Interviewer: How does a small helical binder cover a long hydrophobic surface while satisfying the charges along its rim? That is the problem posed by this site on a DUF4435 domain-containing protein from Enterobacterales.

The target sequence: MSEFDSLLKSAKYLKAYTKQQTGKSRGVLYVENPSDRLFWETVIAHFCPEQYSVKSFTLDEAPGKRSLEKEYSKLHPFYIVGVDGDFDYLCPNRHEFANSLNNNPYVIHTFTYSRESVIFSIPSVSDICNRLVFRHKLSNDCITALSEYSKIIFPALSVFSYAHNLNWQSFKEDQFTKAISLPAGEKLLTDDLKTNATALGSVKITSQNYIDSILMAIGDGADVEYCCSTLNERGITPDIAYMFIDGHYLKDNIVKPMLDLLKRKNKSQDINEIKAKLPKERWKQSI

The starting minibinder: MSDDDKKKKKKKKKDDDDFDDDELEDLMFDAFRRQLDENGEITIQTYLKFMRLLDHQIEEYGPGSDTGRSIRAALRRIRRMARRYERRRRR

A model of the two together, with the target as the first chain:
Amino acid sequence: MSEFDSLLKSAKYLKAYTKQQTGKSRGVLYVENPSDRLFWETVIAHFCPEQYSVKSFTLDEAPGKRSLEKEYSKLHPFYIVGVDGDFDYLCPNRHEFANSLNNNPYVIHTFTYSRESVIFSIPSVSDICNRLVFRHKLSNDCITALSEYSKIIFPALSVFSYAHNLNWQSFKEDQFTKAISLPAGEKLLTDDLKTNATALGSVKITSQNYIDSILMAIGDGADVEYCCSTLNERGITPDIAYMFIDGHYLKDNIVKPMLDLLKRKNKSQDINEIKAKLPKERWKQSI
Amino acid sequence: MSDDDKKKKKKKKKDDDDFDDDELEDLMFDAFRRQLDENGEITIQTYLKFMRLLDHQIEEYGPGSDTGRSIRAALRRIRRMARRYERRRRR
Repeated sequence: MSEFDSLLKSAKYLKAYTKQQTGKSRGVLYVENPSDRLFWETVIAHFCPEQYSVKSFTLDEAPGKRSLEKEYSKLHPFYIVGVDGDFDYLCPNRHEFANSLNNNPYVIHTFTYSRESVIFSIPSVSDICNRLVFRHKLSNDCITALSEYSKIIFPALSVFSYAHNLNWQSFKEDQFTKAISLPAGEKLLTDDLKTNATALGSVKITSQNYIDSILMAIGDGADVEYCCSTLNERGITPDIAYMFIDGHYLKDNIVKPMLDLLKRKNKSQDINEIKAKLPKERWKQSI
Repeated sequence: MSDDDKKKKKKKKKDDDDFDDDELEDLMFDAFRRQLDENGEITIQTYLKFMRLLDHQIEEYGPGSDTGRSIRAALRRIRRMARRYERRRRR
């Protein structure tokens, strides 16, 4: 690493640089991609206002979290990073960077699988559902279905977390993801906006089969109750288990289909009301 | 027929009323901003993490310095926000 690169990351330089740019001496939080800046700027503005400027770590041609992981040993109170938790948060022993993510105070992470897990969480979905149905008050099970899905997958998540933490190469995430996936073509909601009990029942069966298979393969006498209690001790409960699945799956296969359906049902009653509730630019213009 | 083929067929069957991906991401991000501290234990862990960071900054600047006092004021504010959230969550 060049002397110039070391200087740019030193506490003294970062304090002087940010003071020159903002009139206040503060640290820098680096993110892996420019597209992550808005999320982390929002987090900082709410949880730690005025204490960190957000910058993307874009000079490295190796994209993403791996570029930031090379910096973990160099972090300090004024040089911090913001990353997705991935399975590194759940499984601190899967490799050295997972251990560092969990133990390094200067690695800020989502405490979930990814930023999508937070953006597409139940509080956000509930807010959007309420806005989409405001005028017609369409009865819907969006939150109920998502919450039930989360509770159904929690035992499988717990067993996966234990197994993957023990040996990530033997117990890869692909089998877990398949086990907790909805059956092909199914959604959390039926066409009448009610909980799809058949699809959820199928996930309960496939997730149980996964649990039985994994615990047998490990063969160390661990059971599902032990695995669940281990996650509970970290504050990970059935209510939030859905936040620890693949973020693209959560967005594309769980949440988007529910919201698309709700929008379609509301459109048959009043499309103009839906347009009035959409993103702030359209919302402001309709007022 | 594979699950991949069914997923591709389902995605190609978009209704005119379905959200565009960019539209959905903007919509959900705005909701996230409105609901930013409503994620239970994750919210608590986030407050704790930043409180620890500010403690480290105060130590670096010196607790008696002007900068250290400013950071301490910020730390007190975050502690109040965390306590308020935790009381609300327990209800």

Designer: The binder's second and third helices cover most of the nonpolar surface, while an acidic stretch meets target lysines and an arginine. All structures and outcomes here come from predictions and comparisons between them, not from measurements.

Interviewer: Every swap is in the binder. What about glutamate 41 to arginine with isoleucine 71 to phenylalanine?

Designer: That variant comes out behind the start in the prediction. Arg41 adds hydrogen bonds to the target backbone at Arg234 and Gly235, and Phe71 leans on target Gln51. Contacts with target Thr42, His46 and Lys267 are lost elsewhere, perhaps outweighing those gains.

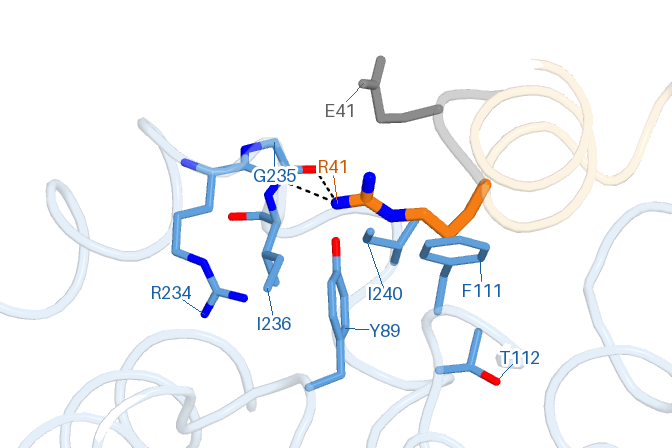
Glutamate 41 to arginine near target Arg234, Gly235 and Ile240, with the old side chain gray, the new orange and the target blue. Each close-up shows one of several predicted models, with close polar atoms joined by dashes; a bond that most other predictions lack is treated as absent in the text.

Interviewer: Aspartate 18 to glutamate, glutamine 35 to serine and isoleucine 42 to valine?

Designer: The prediction puts this behind the start. Position 18 loses its salt bridge to target Arg264, the short serine gives up a hydrogen bond to target Asp127, and valine misses target Phe111. Any of these could contribute.

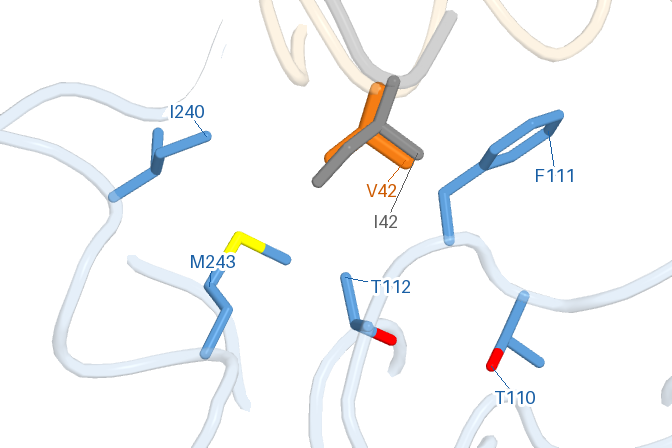
Isoleucine 42 to valine beside target Phe111, Thr112 and Met243.

Interviewer: And leucine 36 to isoleucine, methionine 51 to isoleucine and threonine 67 to glutamate?

Designer: Together they come out ahead in the prediction, making the best design so far. Glu67, in the fourth helix, forms a new salt bridge with target Lys19. Ile36 keeps leucine's partners, and Ile51 stays off the interface. The charge pair may help, but target His46 also gains contacts, so the credit is unresolved.

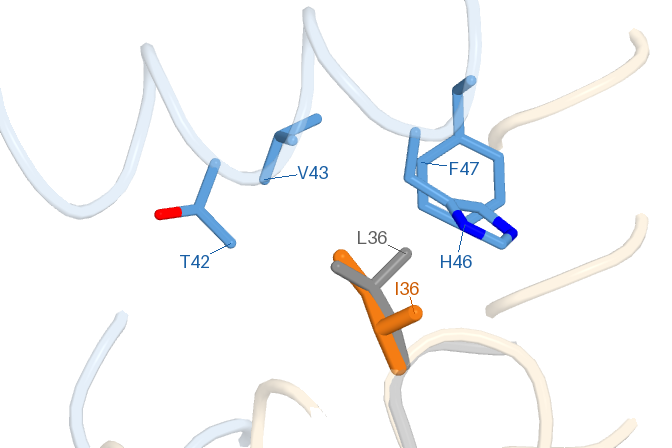
Leucine 36 to isoleucine beside target Thr42, His46 and Phe47.

Interviewer: Building on that, alanine 31 to arginine and isoleucine 42 to lysine?

Designer: This falls behind in the prediction. Arg31 pairs with target Asp127, but binder Arg34 loses its own bridge to that residue. Lys42 loses target Thr112 and brings a charge into largely nonpolar surroundings, which is probably costly.

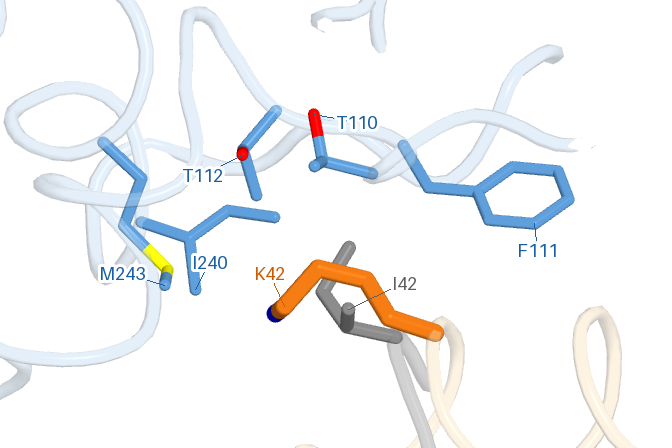
Isoleucine 42 to lysine among target Phe111, Thr112 and Met243.

Interviewer: What about asparagine 39 to histidine with isoleucine 78 to leucine?

Designer: It comes out level, and level variants are not carried forward. His39 preserves the loop's hydrogen bond to target Ser121, while Leu78 keeps target Phe47 but loses Cys48.

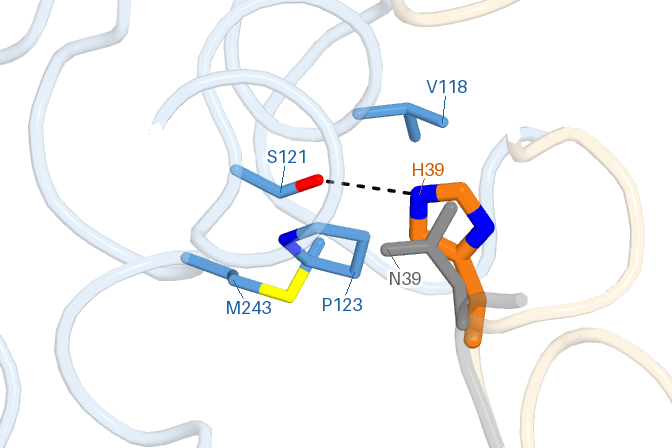
Asparagine 39 to histidine near target Val118, Ser121 and Pro123.

Interviewer: Arginine 33 to histidine and glutamate 67 to lysine?

Designer: The prediction is again level. His33 settles against target Thr42, and the charge reversal removes the bridge to target Lys19. That bridge may be dispensable, unless the other changes compensate.

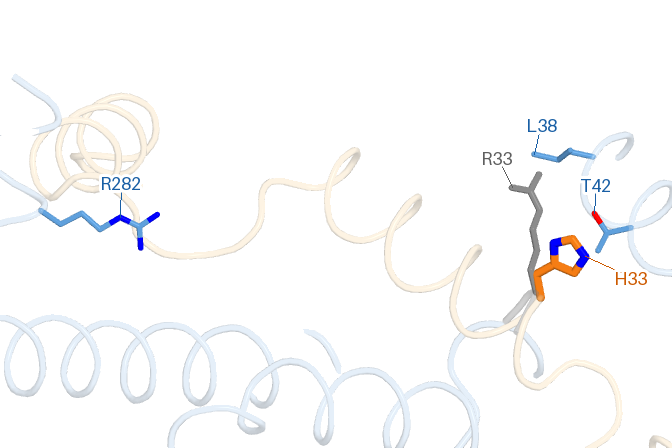
Arginine 33 to histidine near target Leu38, Thr42 and Arg282.

Interviewer: How do tyrosine 47 to alanine and histidine 56 to arginine fare?

Designer: They come out ahead in the prediction, and both third-helix swaps join the best design so far. Arg56 keeps histidine's contacts with target Pro77, Pro105 and Tyr106. Ala47 still touches target Phe47 but loses a hydrogen bond to target His46. Meanwhile, binder Arg77 reaches the His46 backbone and binder Met81 reaches Phe47. Removing the bulky ring may let the fourth helix settle differently, though neither swap is isolated.

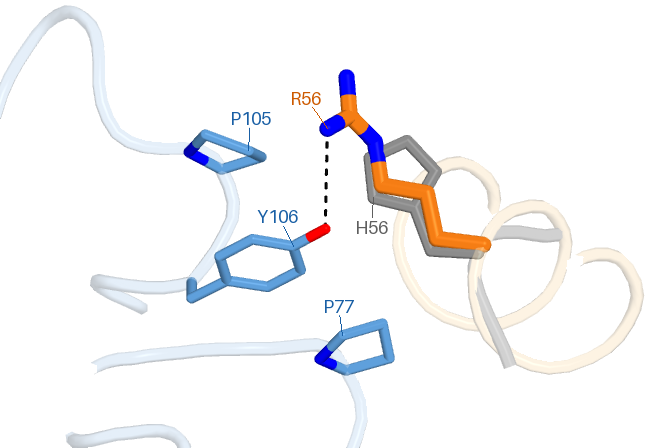
Histidine 56 to arginine beside target Pro77, Pro105 and Tyr106.

Interviewer: From there, aspartate 18 to glutamate and isoleucine 42 to valine?

Designer: This variant ties in the prediction, despite again losing those contacts with target Arg264 and Phe111. That points to serine at binder position 35 as the earlier liability, although the surrounding design has since changed.

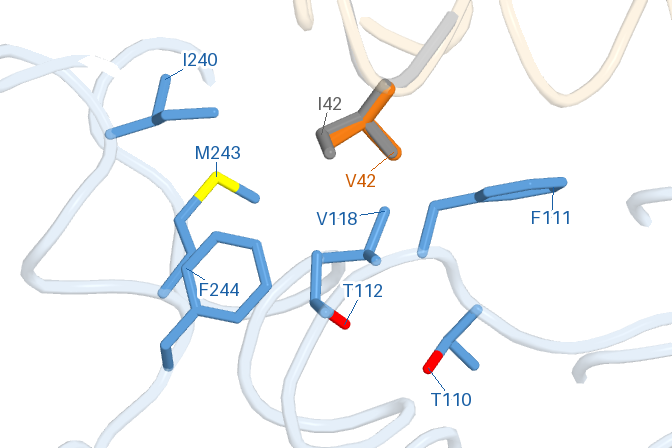
Isoleucine 42 to valine among target Phe111, Thr112, Val118 and Met243.

Interviewer: Aspartate 17 to glycine, glutamine 45 to tyrosine and threonine 46 to leucine?

Designer: They come out even. Tyr45 adds hydrogen bonds to target His109, Leu46 extends to target Val43, and Gly17 keeps the backbone bond to target Lys263. Binder Leu53 and Leu54 lose some packing, possibly cancelling the gains.

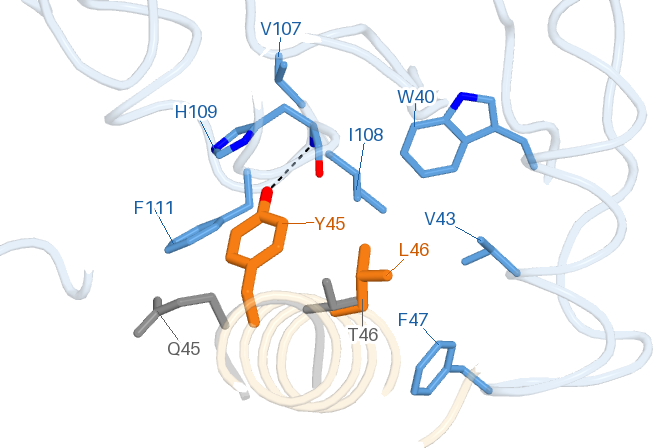
Threonine 46 to leucine and glutamine 45 to tyrosine near target Val43, Phe47, His109 and Phe111.

Interviewer: What happens with aspartate 18 to methionine, aspartate 26 to glutamate and tyrosine 61 to phenylalanine?

Designer: The prediction hardly moves. Met18 cannot form the salt bridge to target Arg264, while Glu26 makes one with target Lys275. Phe61 still rests against target Lys15 and Phe78, so that packing seems not to need the hydroxyl.

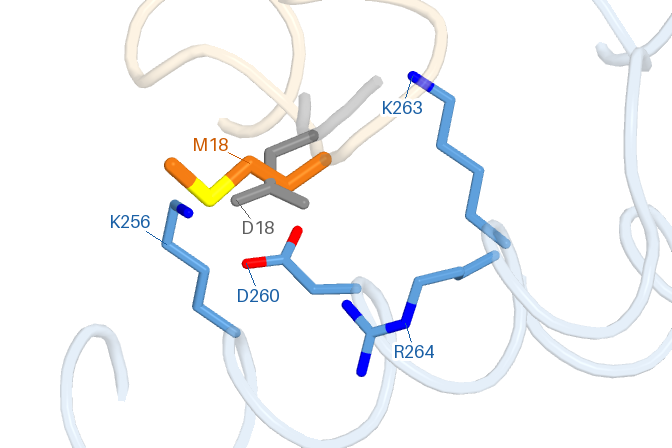
Aspartate 18 to methionine near target Asp260, Lys263 and Arg264.

Interviewer: Phenylalanine 19 to tyrosine, glutamate 23 to histidine and glutamate 25 to tryptophan?

Designer: Level with the best design so far. Tyr19 retains the backbone hydrogen bonds but loses target Leu132, and His23 finds no lasting partner. Trp25 trades a salt bridge with target Lys251 for packing that includes target Ile119 and Phe120, while binder Asp21 takes over the bridge.

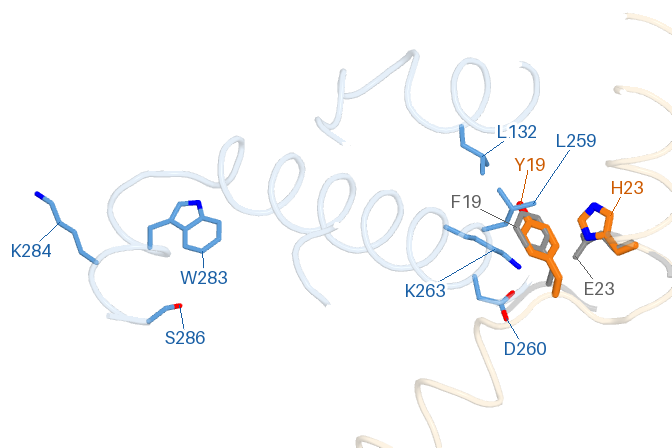
Phenylalanine 19 to tyrosine and glutamate 23 to histidine near target Leu132, Leu259 and Lys263.

Interviewer: And leucine 27 to phenylalanine, leucine 54 to tyrosine and methionine 81 to asparagine?

Designer: That set comes out behind in the prediction. Phe27 leaves target Ile128 for Leu278, and the shorter, polar Asn81 lets go of target His46 and Phe47. Tyr54 adds a hydrogen bond to the target backbone, but the lost nonpolar contact may matter more.

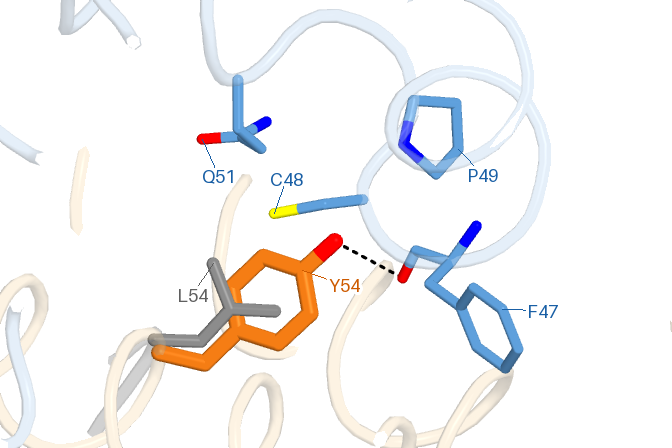
Leucine 54 to tyrosine beside target Phe47, Cys48 and Gln51.

Interviewer: Aspartate 18 to glutamate and isoleucine 42 to valine, now with phenylalanine 29 to isoleucine?

Designer: The prediction gives a tie. Ile29 keeps target Leu38 and Phe39 while losing Thr42 and Ile119, suggesting a smaller hydrophobic group can serve here. Glu18 again lacks the salt bridge, and Val42 this time retains target Phe111.

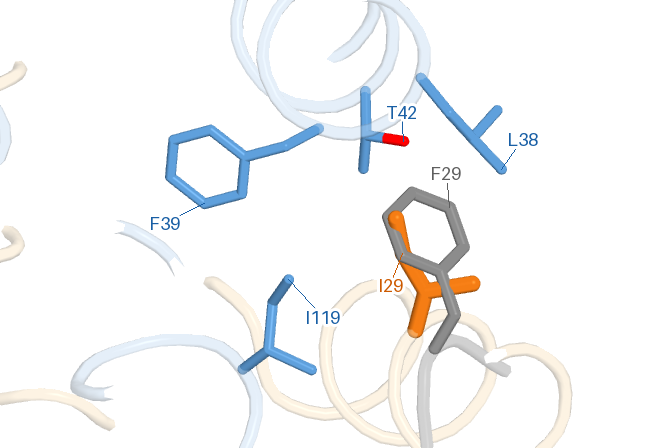
Phenylalanine 29 to isoleucine near target Leu38, Phe39, Thr42 and Ile119.

Interviewer: Aspartate 30 to glutamine, phenylalanine 32 to histidine and aspartate 37 to methionine?

Designer: This variant lands behind in the prediction. His32, smaller and more polar, loses target Thr42 and Val118 in a mostly hydrophobic patch. Gln30 drops the salt bridge to target Arg282, and Met37 the hydrogen bond to target His46. Their effects cannot be separated here.

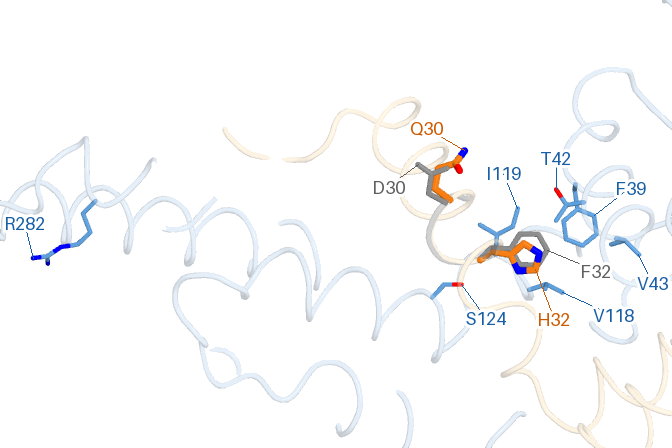
Phenylalanine 32 to histidine and aspartate 30 to glutamine near target Phe39, Val118, Ile119 and Arg282.

Interviewer: What about aspartate 17 to glycine with aspartate 30 to glutamate?

Designer: It comes out level in the prediction. Gly17 only grazes the target, and Glu30 loses the bridge to target Arg282. That loss seems tolerable, which shifts suspicion for the previous setback toward binder positions 32 and 37.

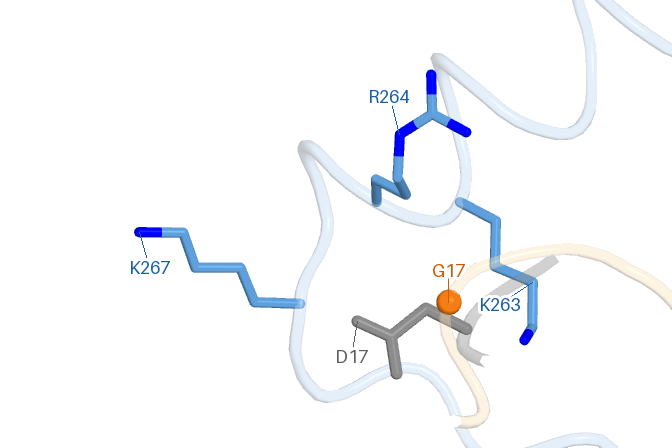
Aspartate 17 to glycine near target Lys263, Arg264 and Lys267.

Interviewer: Which design is best overall?

Designer: The one carrying Ile36, Ala47, Ile51, Arg56 and Glu67. It comes out ahead of the start, with a confidently predicted interface.

Its sequence: MSDDDKKKKKKKKKDDDDFDDDELEDLMFDAFRRQIDENGEITIQTALKFIRLLDRQIEEYGPGSDEGRSIRAALRRIRRMARRYERRRRR

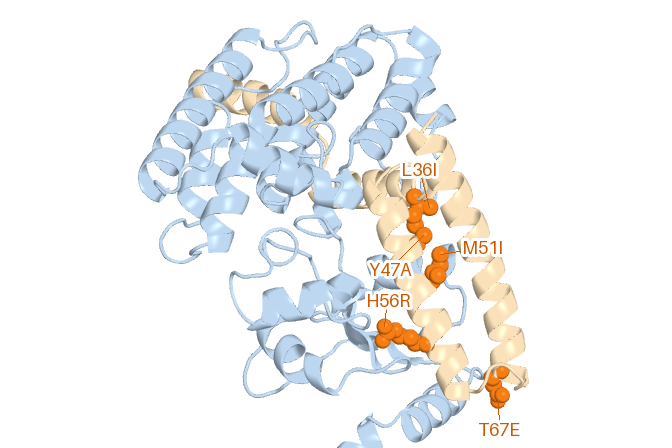
The final complex, with the target pale blue, the binder pale orange and side chains that differ from the start as orange spheres.

Interviewer: So what does this target want from a binder?

Designer: The predictions favor broad hydrophobic coverage. Binder Phe19 lies against target Leu132 and Leu259. In the second helix, Leu27 and Met28 cover target Ile128, and Phe32 meets target Phe39 and Val118. In the third, Phe50 and Leu53 span the target from Phe47 to Tyr106. Position 42 appears suited to isoleucine or valine, and the favored arrangement around target Phe47 has a small residue at binder position 47 and methionine at 81.

At the rim, they favor keeping polar partners, probably binder Gln35 for target Asp127 and possibly binder Asp37 for target His46. The salt bridges from binder positions 18, 25, 30 and 67 look negotiable, and extra hydrogen bonds do not reliably help. Because the swaps come in groups, these are inferences, but the predictions lean against charged or polar replacements at the binder's nonpolar positions 32, 42 and 81.